# Fitting a nanobody to a fructose-family PTS IIA component

A methionine on one of the target's helices lay where the starting nanobody's framework, CDR2 and CDR3 met, with all three resting against its flexible, nonpolar side chain. The target was the IIA component of a fructose-subfamily PTS system from Enterococcus, possibly a single domain of it. All structures and binding outcomes here were computed, and none was measured in an assay.

Target sequence: MITEEYIFVDSLLKNKAEALSFLAKESKRQGDATNVSEVEAAFILREEQGSTGMMDGFAIPHAKSSVIRRPFISVIKLREAIDWDSLDGQKIHTIIAMFIPENEAGTTHLTILSQVARMLMKEEFKKAIQAATSKTAVLQAMNQYLEGN

Starting nanobody: DVQLVESGGGLVQAGGSLRVSCAASGRLSSNVIMGWFRQAPGKEREFVAAIDWSGGDTYYADSVKGRFTISRDSAKNTVYLQMNSLKPEDTAVYYCAAMDIPGDDGSSPFGLTTYWGQGTQVTVSS

Computed backbone of the complex, before any changes:
């Protein structure tokens, strides 16, 4: 579900559009999506239904597309926080992005989003991610709170 | 169309208790997480408490742990926040929120959708 190859620390992305573009490009570069523009459009389409900026500096963008080959999570820790129109008005320092194949949108969509949403309610998880400065530390924090790992 | 209506706010003395409620109408999935945020004058909105509808798990901000209890009445589609040992710093507008993840059957929006109530004022006097 998540590997160090999809964990990016100390990233400099200037705004939401750059972050979504970066995520789409990485999914193709790593062979998990077949078309960058389709993945990017899927993220944008979801954002248009309502911002994925949550609370305490977290955003959870998610995309559903037939060009996504498998379900997976990417984490970006930003060097400088950016605006994402979040629930509590805070700028975003951590992005937890979810990629969902069209054919798995029912069951997989529910499981992944529910797990991530529950993680964001836990103070211990948020503190662990904020303290993590390496890909390995981020992965360890994510694995501690994700089910089925 | 989902609507959240808060009630039960008011004025209470420090050390006292108050219970606020949030009634949901419209279509929410069984995977909704319902809860409370609050906003004091001149401050940003902050998370208070949440309850997971499917499993009944509860979550609390550190500032309210041990003093506040969130609960639900599934028959009434209502969430309650019991606030004990209230302090002046708990003074805020309390907003009900629902974070819903409907199944993707083609007729529902994909992904997590957040709904907000209009808020109820809680004022704690010294």
């Amino acid at each position: 579900m998540i590997t160090e190859e999809y964990i990016f620390v100390d990233s400099l992305l200037k705004n939401k559009a750059e972050a979504l573009s970066f995520l789409a490009k990485e999914s193709k570069r790593q062979g998990d999506a077949t078309n960058v523009s389709e993945v990017e459009a899927a993220f944008i389409l979801r954002e248009e239904q309502g911002s994925t900026g949550m609370m305490d500096g977290f955003a959870i963008p998610h995309a559903k597309s037939s060009v996504i080959r498998r379900p997976f999570i990417s984490v970006i820790k930003l060097r400088e926080a950016i605006d994402w129109d979040s629930l509590d008005g805070q700028k975003i320092h951590t992005i937890i992005a979810m990629f969902i194949p069209e054919n798995e949108a029912g069951t997989t969509h529910l499981t992944i989003l529910s797990q991530v949403a529950r993680m964001l309610m836990k103070e211990e998880f948020k503190k662990a991610i904020q303290a993590a400065t390496s890909k390995t530390a981020v992965l360890q924090a994510m694995n501690q709170y994700l089910e089925g790992n | 169309d989902v609507q959240l209506v808060e009630s039960g706010g008011g004025l209470v003395q420090a050390g006292g208790s108050l219970r606020v409620s949030c009634a949901a109408s419209g279509r929410l999935s069984s995977n909704v997480i319902m809860g409370w945020f609050r906003q004091a004058p001149g401050k940003e909105r902050e998370f208070v408490a949440a309850i997971d509808w499917s499993g009944g798990d509860t979550y609390y901000a550190d500032s309210v742990k041990g003093r506040f209890t969130i609960s639900r009445d599934s028959a009434k589609n209502t969430v309650y926040l019991q606030m004990n040992s209230l302090k002046p710093e708990d003074t805020a507008v309390y907003y009900c929120a629902a974070m819903d993840i409907p199944g993707d059957d083609g007729s529902s929006p994909f992904g997590l959708t957040t709904y907000w109530g209009q808020g109820t004022q809680v004022t704690v006097s010294s």

Numbering runs sequentially along each chain and follows no antibody scheme. In each round a script made substitutions in the nanobody, and the variant was compared with the parent, the best design up to that point.

The methionine was the target's Met121, on a helical face that also presented Leu110, Leu113, Ser114, Ala117 and Arg118. The nanobody's CDR3 reached from this face to the target's His62, Arg46 and Gln49, while its framework covered the target's Met55 and Leu87.

## CDR3 and the region around the target's His62

Round 1 introduced Tyr59→Phe + Phe110→Ala, and predicted binding was weaker. In CDR2, Phe59 kept the tyrosine's contacts with the target's Arg118, Met121 and Lys122. In CDR3, Phe110 had nestled among the target's His62, Ala63, Lys64, Ile100 and His109, with a backbone hydrogen bond to Gln49, whereas alanine reached only His109. Removing the ring was the likelier cause, though it was not tested alone.

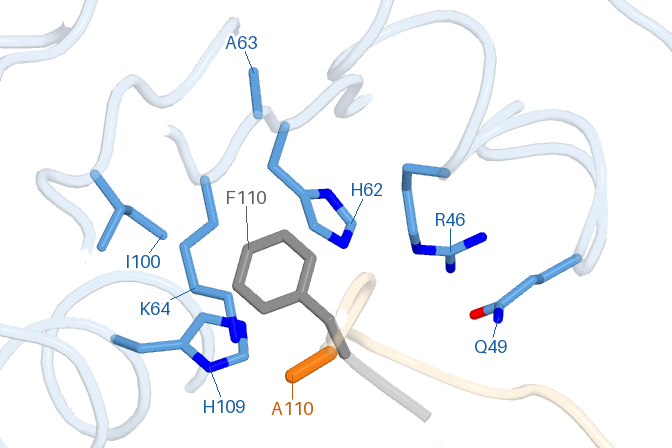
Phe110→Ala beside the target's His62, Lys64, Ile100 and His109, with the old side chain gray, the new one orange and target residues blue. Dashes in these pictures mark polar contacts in a single prediction; only those that persist from model to model count as bonds in the text.

Round 2, Leu112→Phe, was inferior by the score. The backbone of this CDR3 leucine had hydrogen-bonded to the target's Arg46 and His62. Phenylalanine added packing against the target's Met54, Ile60, His62 and Leu113, but the bond to His62 disappeared. The larger side chain may have pushed the backbone out of position.

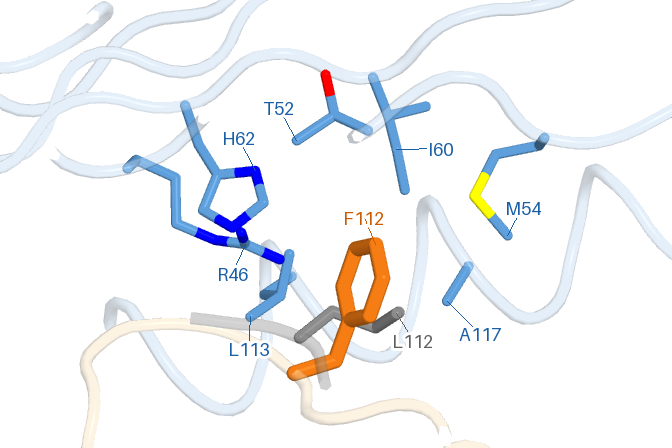
Leu112→Phe among the target's Arg46, Met54, Ile60, His62 and Leu113.

Pro109→Ser, in round 3, left predicted binding about the same. Both residues merely grazed the target's Gln49, so this CDR3 position apparently contributed little. The starting design remained the parent.

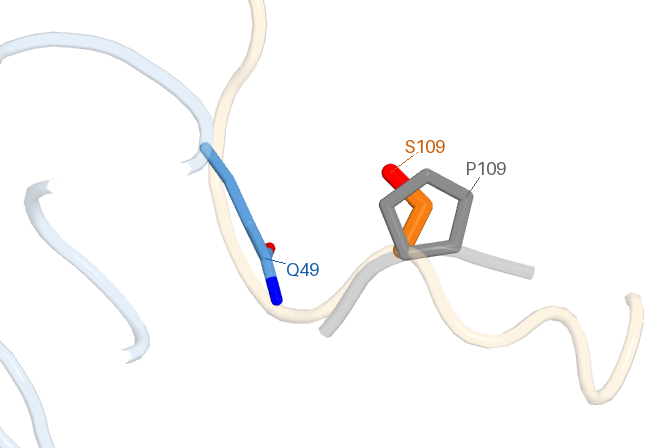
Pro109→Ser next to the target's Gln49.

## The Met121 helix and the surface beside it

Round 4 combined Ile33→Asp + Tyr59→Pro and was predicted to diminish binding greatly. Ile33, in CDR1, had rested on the target's Ala117, and Tyr59 had covered its Met121. No reliable pose emerged, so the new contacts were unknown. A charge facing alanine and a proline that could distort CDR2 were both plausible liabilities.

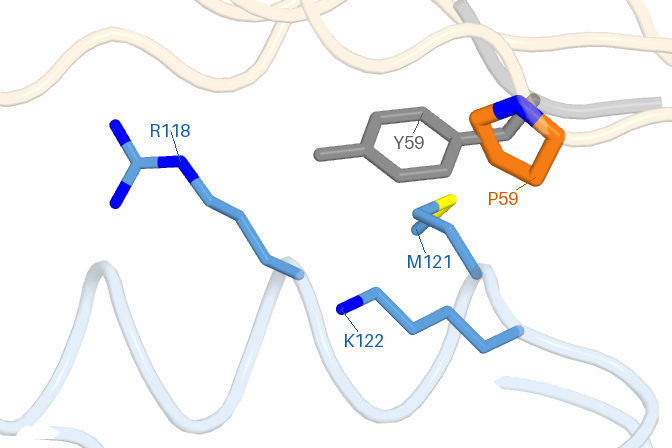
Tyr59→Pro near the target's Arg118, Met121 and Lys122, with the variant laid onto the earlier design's pose.

With Asn31→Tyr + Tyr59→Asp + Gly111→Lys in round 5, predicted binding was far weaker. In the parent, Asn31 touched the target's Leu110, and Gly111 sat just within reach of its Arg46, His62, His109 and Leu113. The variant could not be placed confidently. Lysine may have been too bulky beside that arginine, or aspartate a poor cover for the target's Met121.

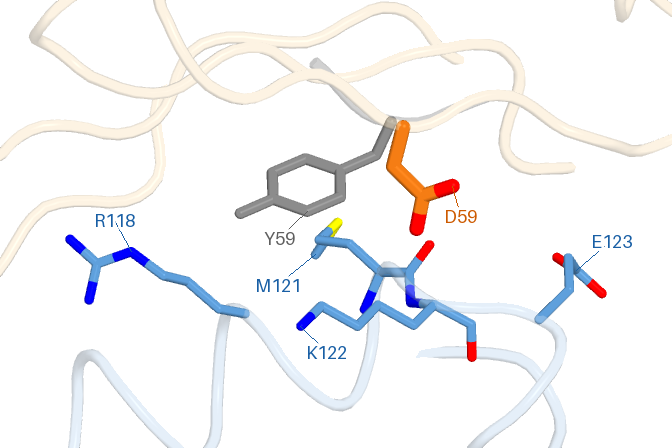
Tyr59→Asp near the target's Arg118, Met121, Lys122 and Glu123, with the variant superimposed on the earlier design's pose.

Round 6 made the single substitution Leu112→Asp, which was far inferior by the score. The leucine's backbone had bonded to the target's Arg46 and His62, but the variant had no dependable pose. Despite the nearby arginine, the side chain's neighbours were largely nonpolar, including the target's Met54, Ile60 and Leu113, and burying a carboxylate there was probably costly.

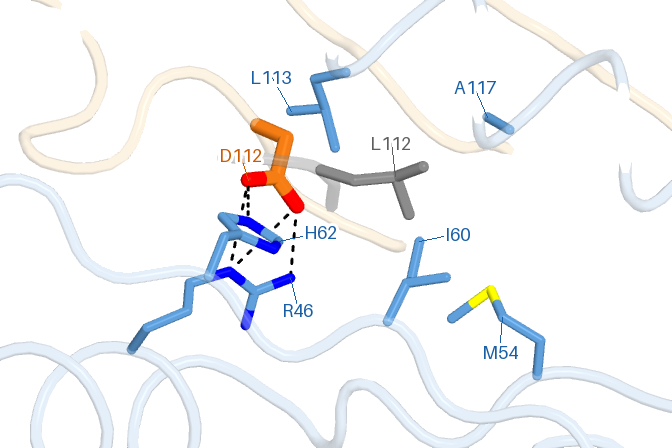
Leu112→Asp among the target's Arg46, Met54, Ile60, His62 and Leu113.

Round 7 paired Tyr59→Leu + Met99→Trp, and predicted binding was stronger. Leu59 stayed on the target's Met121, exchanging the tyrosine's contacts with Arg118 and Lys122 for one with Glu123. In CDR3, Met99 had also touched the target's Met121, but tryptophan spread over its Met54, Met55 and Leu87, a nonpolar patch suited to a broad ring. The nanobody's Ile33 now reached the target's Arg118 and Met121, and its Arg45 hydrogen-bonded to the backbone of the target's Leu87. This round could not divide the credit, and both substitutions entered the new parent.

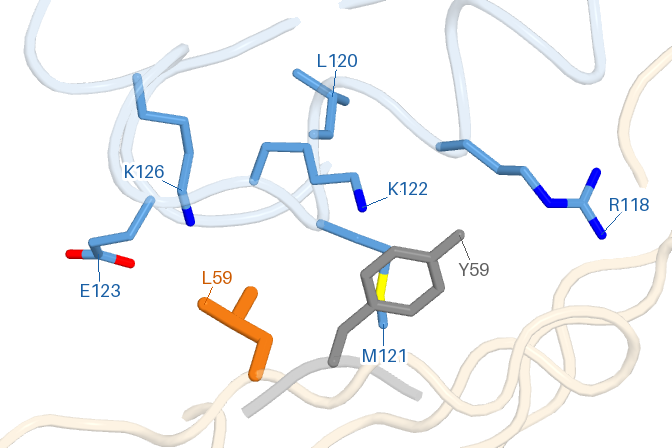
Tyr59→Leu beside the target's Arg118, Met121, Lys122 and Glu123.

In round 8, Ala50→Glu + Thr58→Asp was predicted to diminish binding sharply. Both positions lay in CDR2, where Ala50 had pressed against the target's Met121 and Thr58 had brushed it. The pose became uncertain, perhaps because acidic groups crowded a side chain that offered no compensating charge.

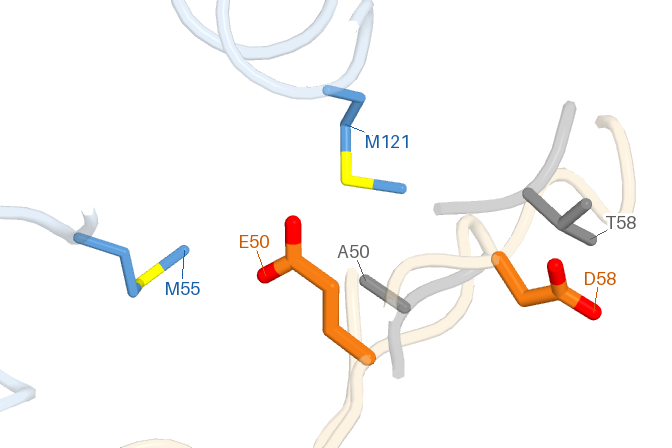
Ala50→Glu + Thr58→Asp near the target's Met55 and Met121.

Round 9, Val32→Ile, was superior by the score. The CDR1 valine had scarcely reached the target's Arg118, while the slightly longer isoleucine packed against it, taking over that contact from the nanobody's Ile33. In CDR3, Phe110 gained a backbone hydrogen bond to the target's Arg46, and Leu112 met its Ala117. The benefit may therefore have come partly from a resettling of the whole interface. Ile32 was carried forward.

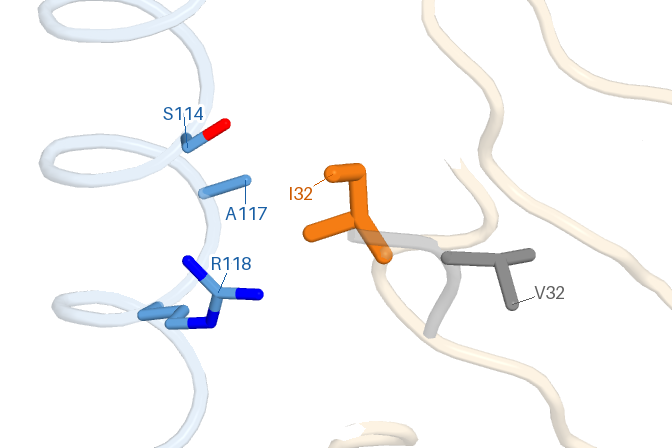
Val32→Ile beside the target's Ser114, Ala117 and Arg118.

## CDR2 and its neighbouring loops

Round 10 tested the reversion Leu59→Tyr, and predicted binding was weaker. Tyrosine touched the target's Met121 and Lys122 where leucine had touched Met121 and Glu123. Although some contacts appeared elsewhere, the nanobody's Ala50 left the target's Met121, and its Asp57 lost a salt bridge to the target's Lys122. This single change showed that leucine was preferred in this parent, possibly because it let the rest of CDR2 sit closer.

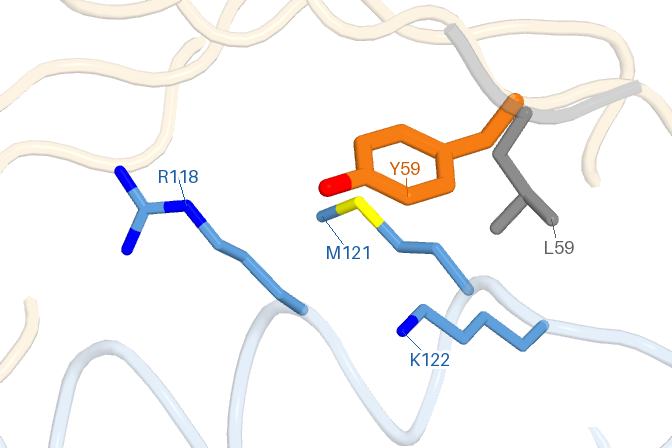
Leu59→Tyr near the target's Arg118, Met121 and Lys122, with the old binder laid onto the new pose.

Ile32→Tyr + Ile33→Asp + Leu59→Tyr, in round 11, was far inferior by the score. The replaced residues had together covered the target's Ala117, Arg118, Met121 and Glu123, and no trustworthy pose remained. The reversion had already been unfavorable alone. Asp33 had now appeared in both this variant and that of round 4, which suggested, without proving, that the position needed a nonpolar residue.

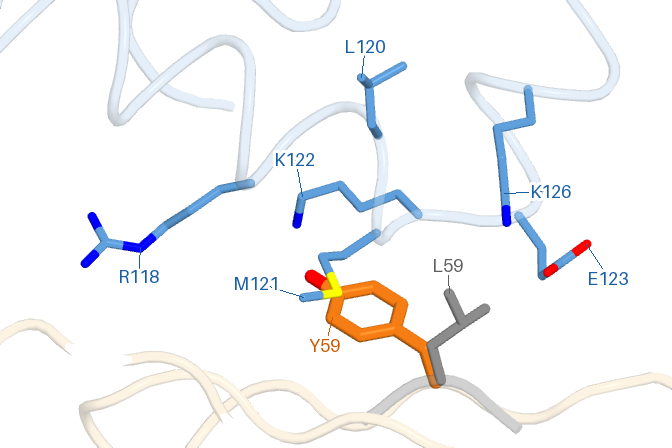
Leu59→Tyr beside the target's Arg118, Met121, Lys122 and Glu123.

Round 12 brought Ile33→Val + Asp57→Asn + Leu112→Ile, and predicted binding was much weaker. The changes looked conservative, but they shortened a side chain on the target's Ala117 and Met121, removed the charge paired with its Lys122, and altered the branching beside its His62. With the pose unresolved, none could be singled out.

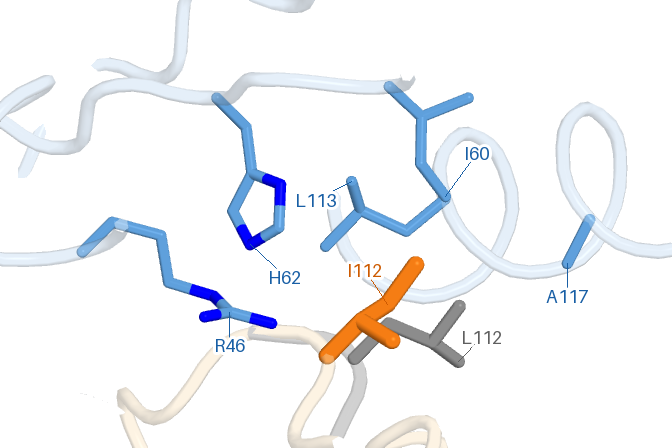
Leu112→Ile among the target's Arg46, Ile60, His62, Leu113 and Ala117.

Round 13, Trp99→Leu + Phe110→Ser + Thr113→Met, was predicted to diminish binding severely. Leu99 lost the tryptophan's hold on the target's Met55 and Leu87. Ser110 gave up the packing around the target's His62 and the backbone bonds to its Arg46 and Gln49. Met113 only skimmed those last residues, where threonine had made no steady contact. Losing both aromatic rings probably left too much surface uncovered.

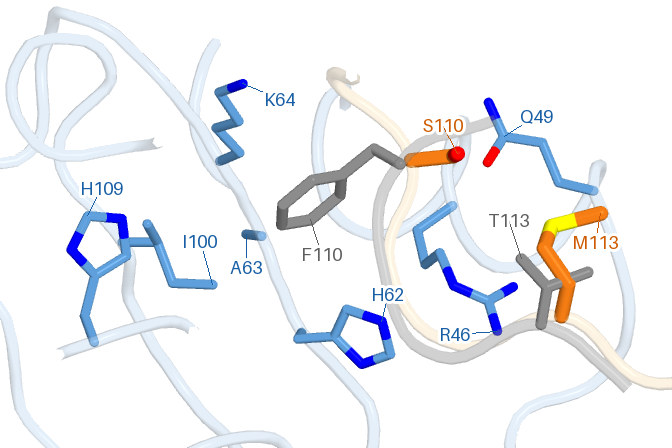
Phe110→Ser + Thr113→Met near the target's Arg46, Gln49, His62, Lys64 and His109.

After Ile51→Val + Asp57→Lys in round 14, predicted binding was far weaker. Position 51 made only glancing contact with the target's Met121 either way. Lys57, however, replaced the partner of the target's Lys122 with a like charge, and the salt bridge vanished. That reversal was the more likely explanation.

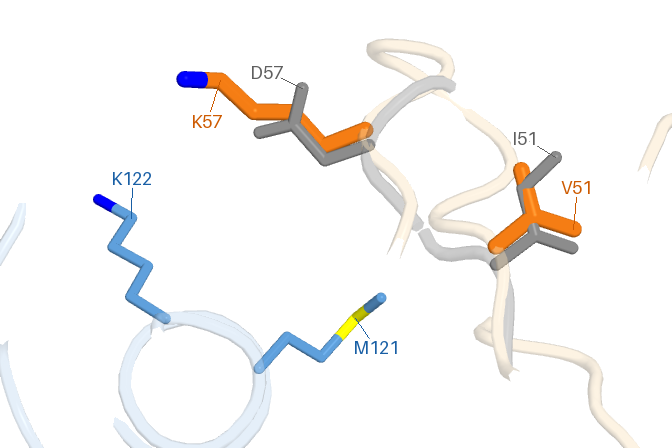
Ile51→Val + Asp57→Lys beside the target's Met121 and Lys122.

## The flanks of CDR3 and the target's Arg118

Round 15 introduced Asp100→Asn + Thr113→Phe + Thr114→Val and was predicted to boost binding. None of the replaced CDR3 residues had a steady target contact in the parent, and Asn100 made none either. Phe113 lay against the target's Arg46 and Gln49, whose long side chains offered a surface for a flat ring. Val114, similar in shape to threonine but nonpolar, packed on the target's Leu87. These contacts plausibly explained the gain, although no substitution was isolated. The target's Arg118 also passed from the nanobody's Ile32 back to Ile33. All three substitutions joined the parent.

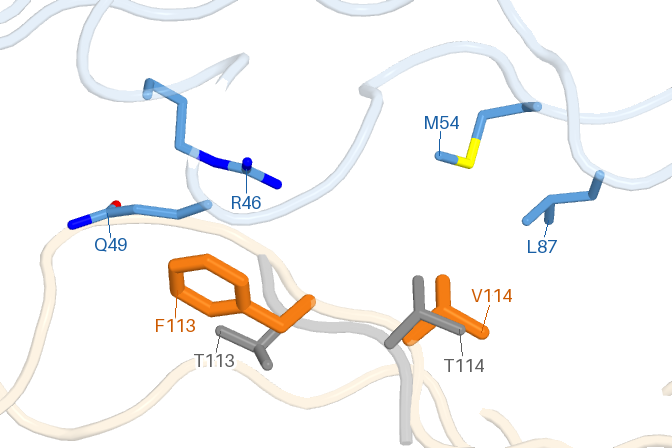
Thr113→Phe + Thr114→Val near the target's Arg46, Gln49, Met54 and Leu87.

Asp52→Phe, in round 16, was far inferior by the score. The CDR2 aspartate had packed against the target's Arg118 and Met121 and formed a salt bridge with the arginine. Phenylalanine kept the packing but lost the bridge, and the nanobody's Ile33 came away from the helix. Its Asp57 paired with the target's Arg118, evidently without making up the loss. Both small size and negative charge seemed to matter at position 52.

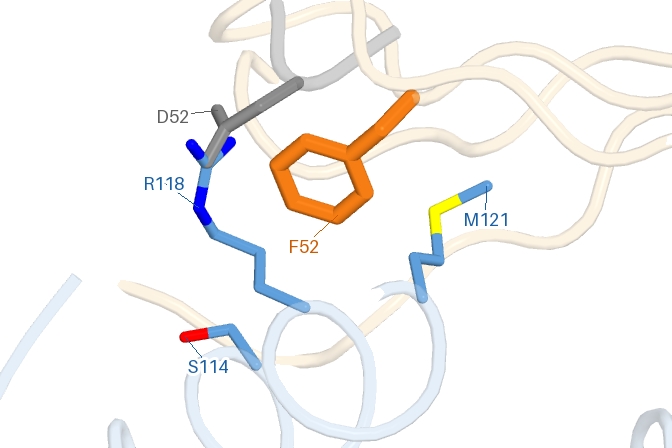
Asp52→Phe beside the target's Ser114, Arg118 and Met121.

Round 17 combined Asp104→Leu + Gly111→Glu, and predicted binding was much weaker. Position 104 moved from the target's His109 to its Leu110, while Glu111 hardly touched Gln49, away from the glycine's place near His62. The nanobody's Ile33 and Asp52 also lost packing on the helix. As in round 5, a long side chain at position 111 may not have fitted, but it was never tested alone.

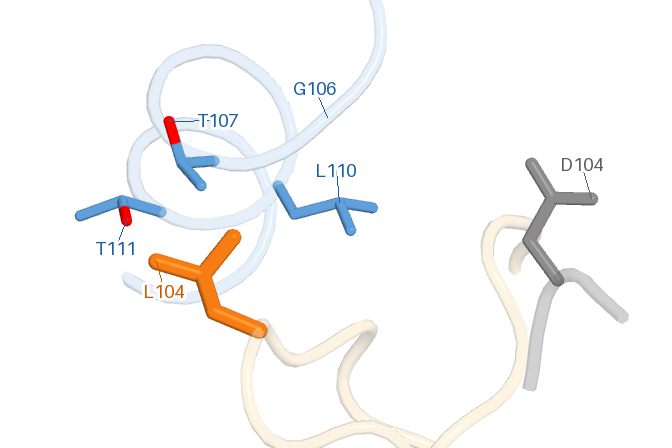
Asp104→Leu near the target's Gly106, Thr107, Leu110 and Thr111, with the old binder superimposed on the new pose.

In round 18, Ser54→Asp + Pro109→Arg + Val114→Tyr was predicted to diminish binding greatly. Asp54 turned a hydrogen bond with the target's Arg118 into a salt bridge, and Arg109 found no steady partner. Tyr114 stayed on the target's Leu87, but the nanobody's Trp99 shifted from the target's Met55 and Leu87 to Met54 and Ala117. The bulky tyrosine may have displaced it, and the new salt bridge did not rescue the combination.

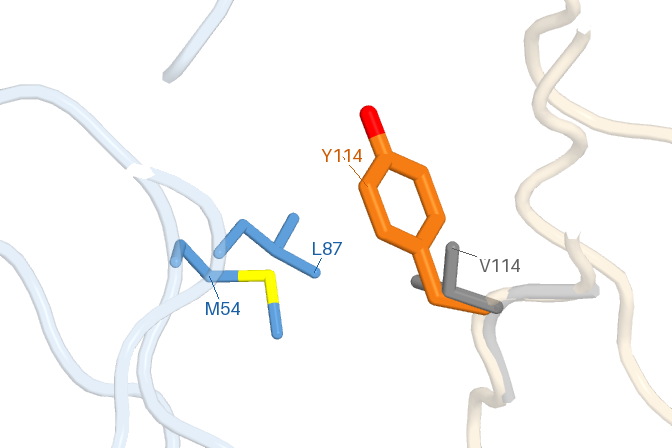
Val114→Tyr beside the target's Met54 and Leu87.

## The whole interface

The best design came from round 15 and carried Val32→Ile + Tyr59→Leu + Met99→Trp + Asp100→Asn + Thr113→Phe + Thr114→Val. Its predicted binding was far stronger than that of the starting nanobody, and its interface was modelled with confidence.

Final nanobody: DVQLVESGGGLVQAGGSLRVSCAASGRLSSNIIMGWFRQAPGKEREFVAAIDWSGGDTLYADSVKGRFTISRDSAKNTVYLQMNSLKPEDTAVYYCAAWNIPGDDGSSPFGLFVYWGQGTQVTVSS

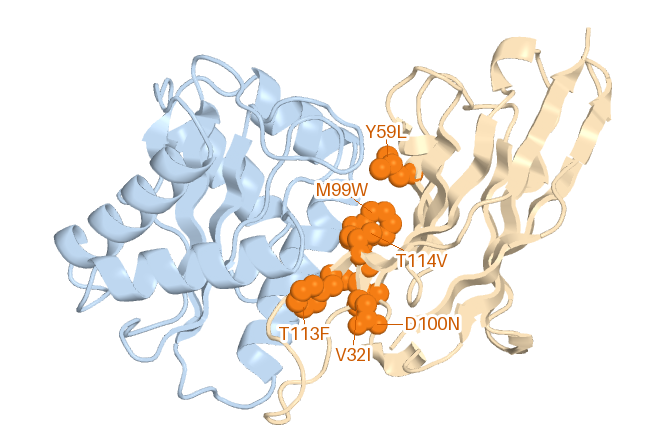
The final complex, with the target pale blue, the binder pale orange and the side chains that differ from the start shown as orange spheres.

Along the target's helix, the predictions favored aliphatic side chains: the nanobody's Ile32 on Ser114, its Ile33 on Ala117 and Met121, and its Leu59 on Met121. They also favored acidic partners for the basic residues there, with the nanobody's Asp52 facing the target's Arg118 and, less directly tested, its Asp57 facing the target's Lys122.

In CDR3, the favored arrangement put aromatic rings at position 99 over the target's Met55 and Leu87, at 110 beside its His62, and at 113 against its Arg46 and Gln49. It included a small nonpolar residue at 114, glycine at 111, and leucine at 112 with its backbone bonded to the target's Arg46 and His62. Of these, only position 112 was varied alone.

The predictions disfavored charge or extra bulk at the nanobody's position 112, and a ring at 52 or 59. More tentatively, they argued against acids at 33 or 50, a positive charge at 57, and shrinking the aromatic side chains of CDR3.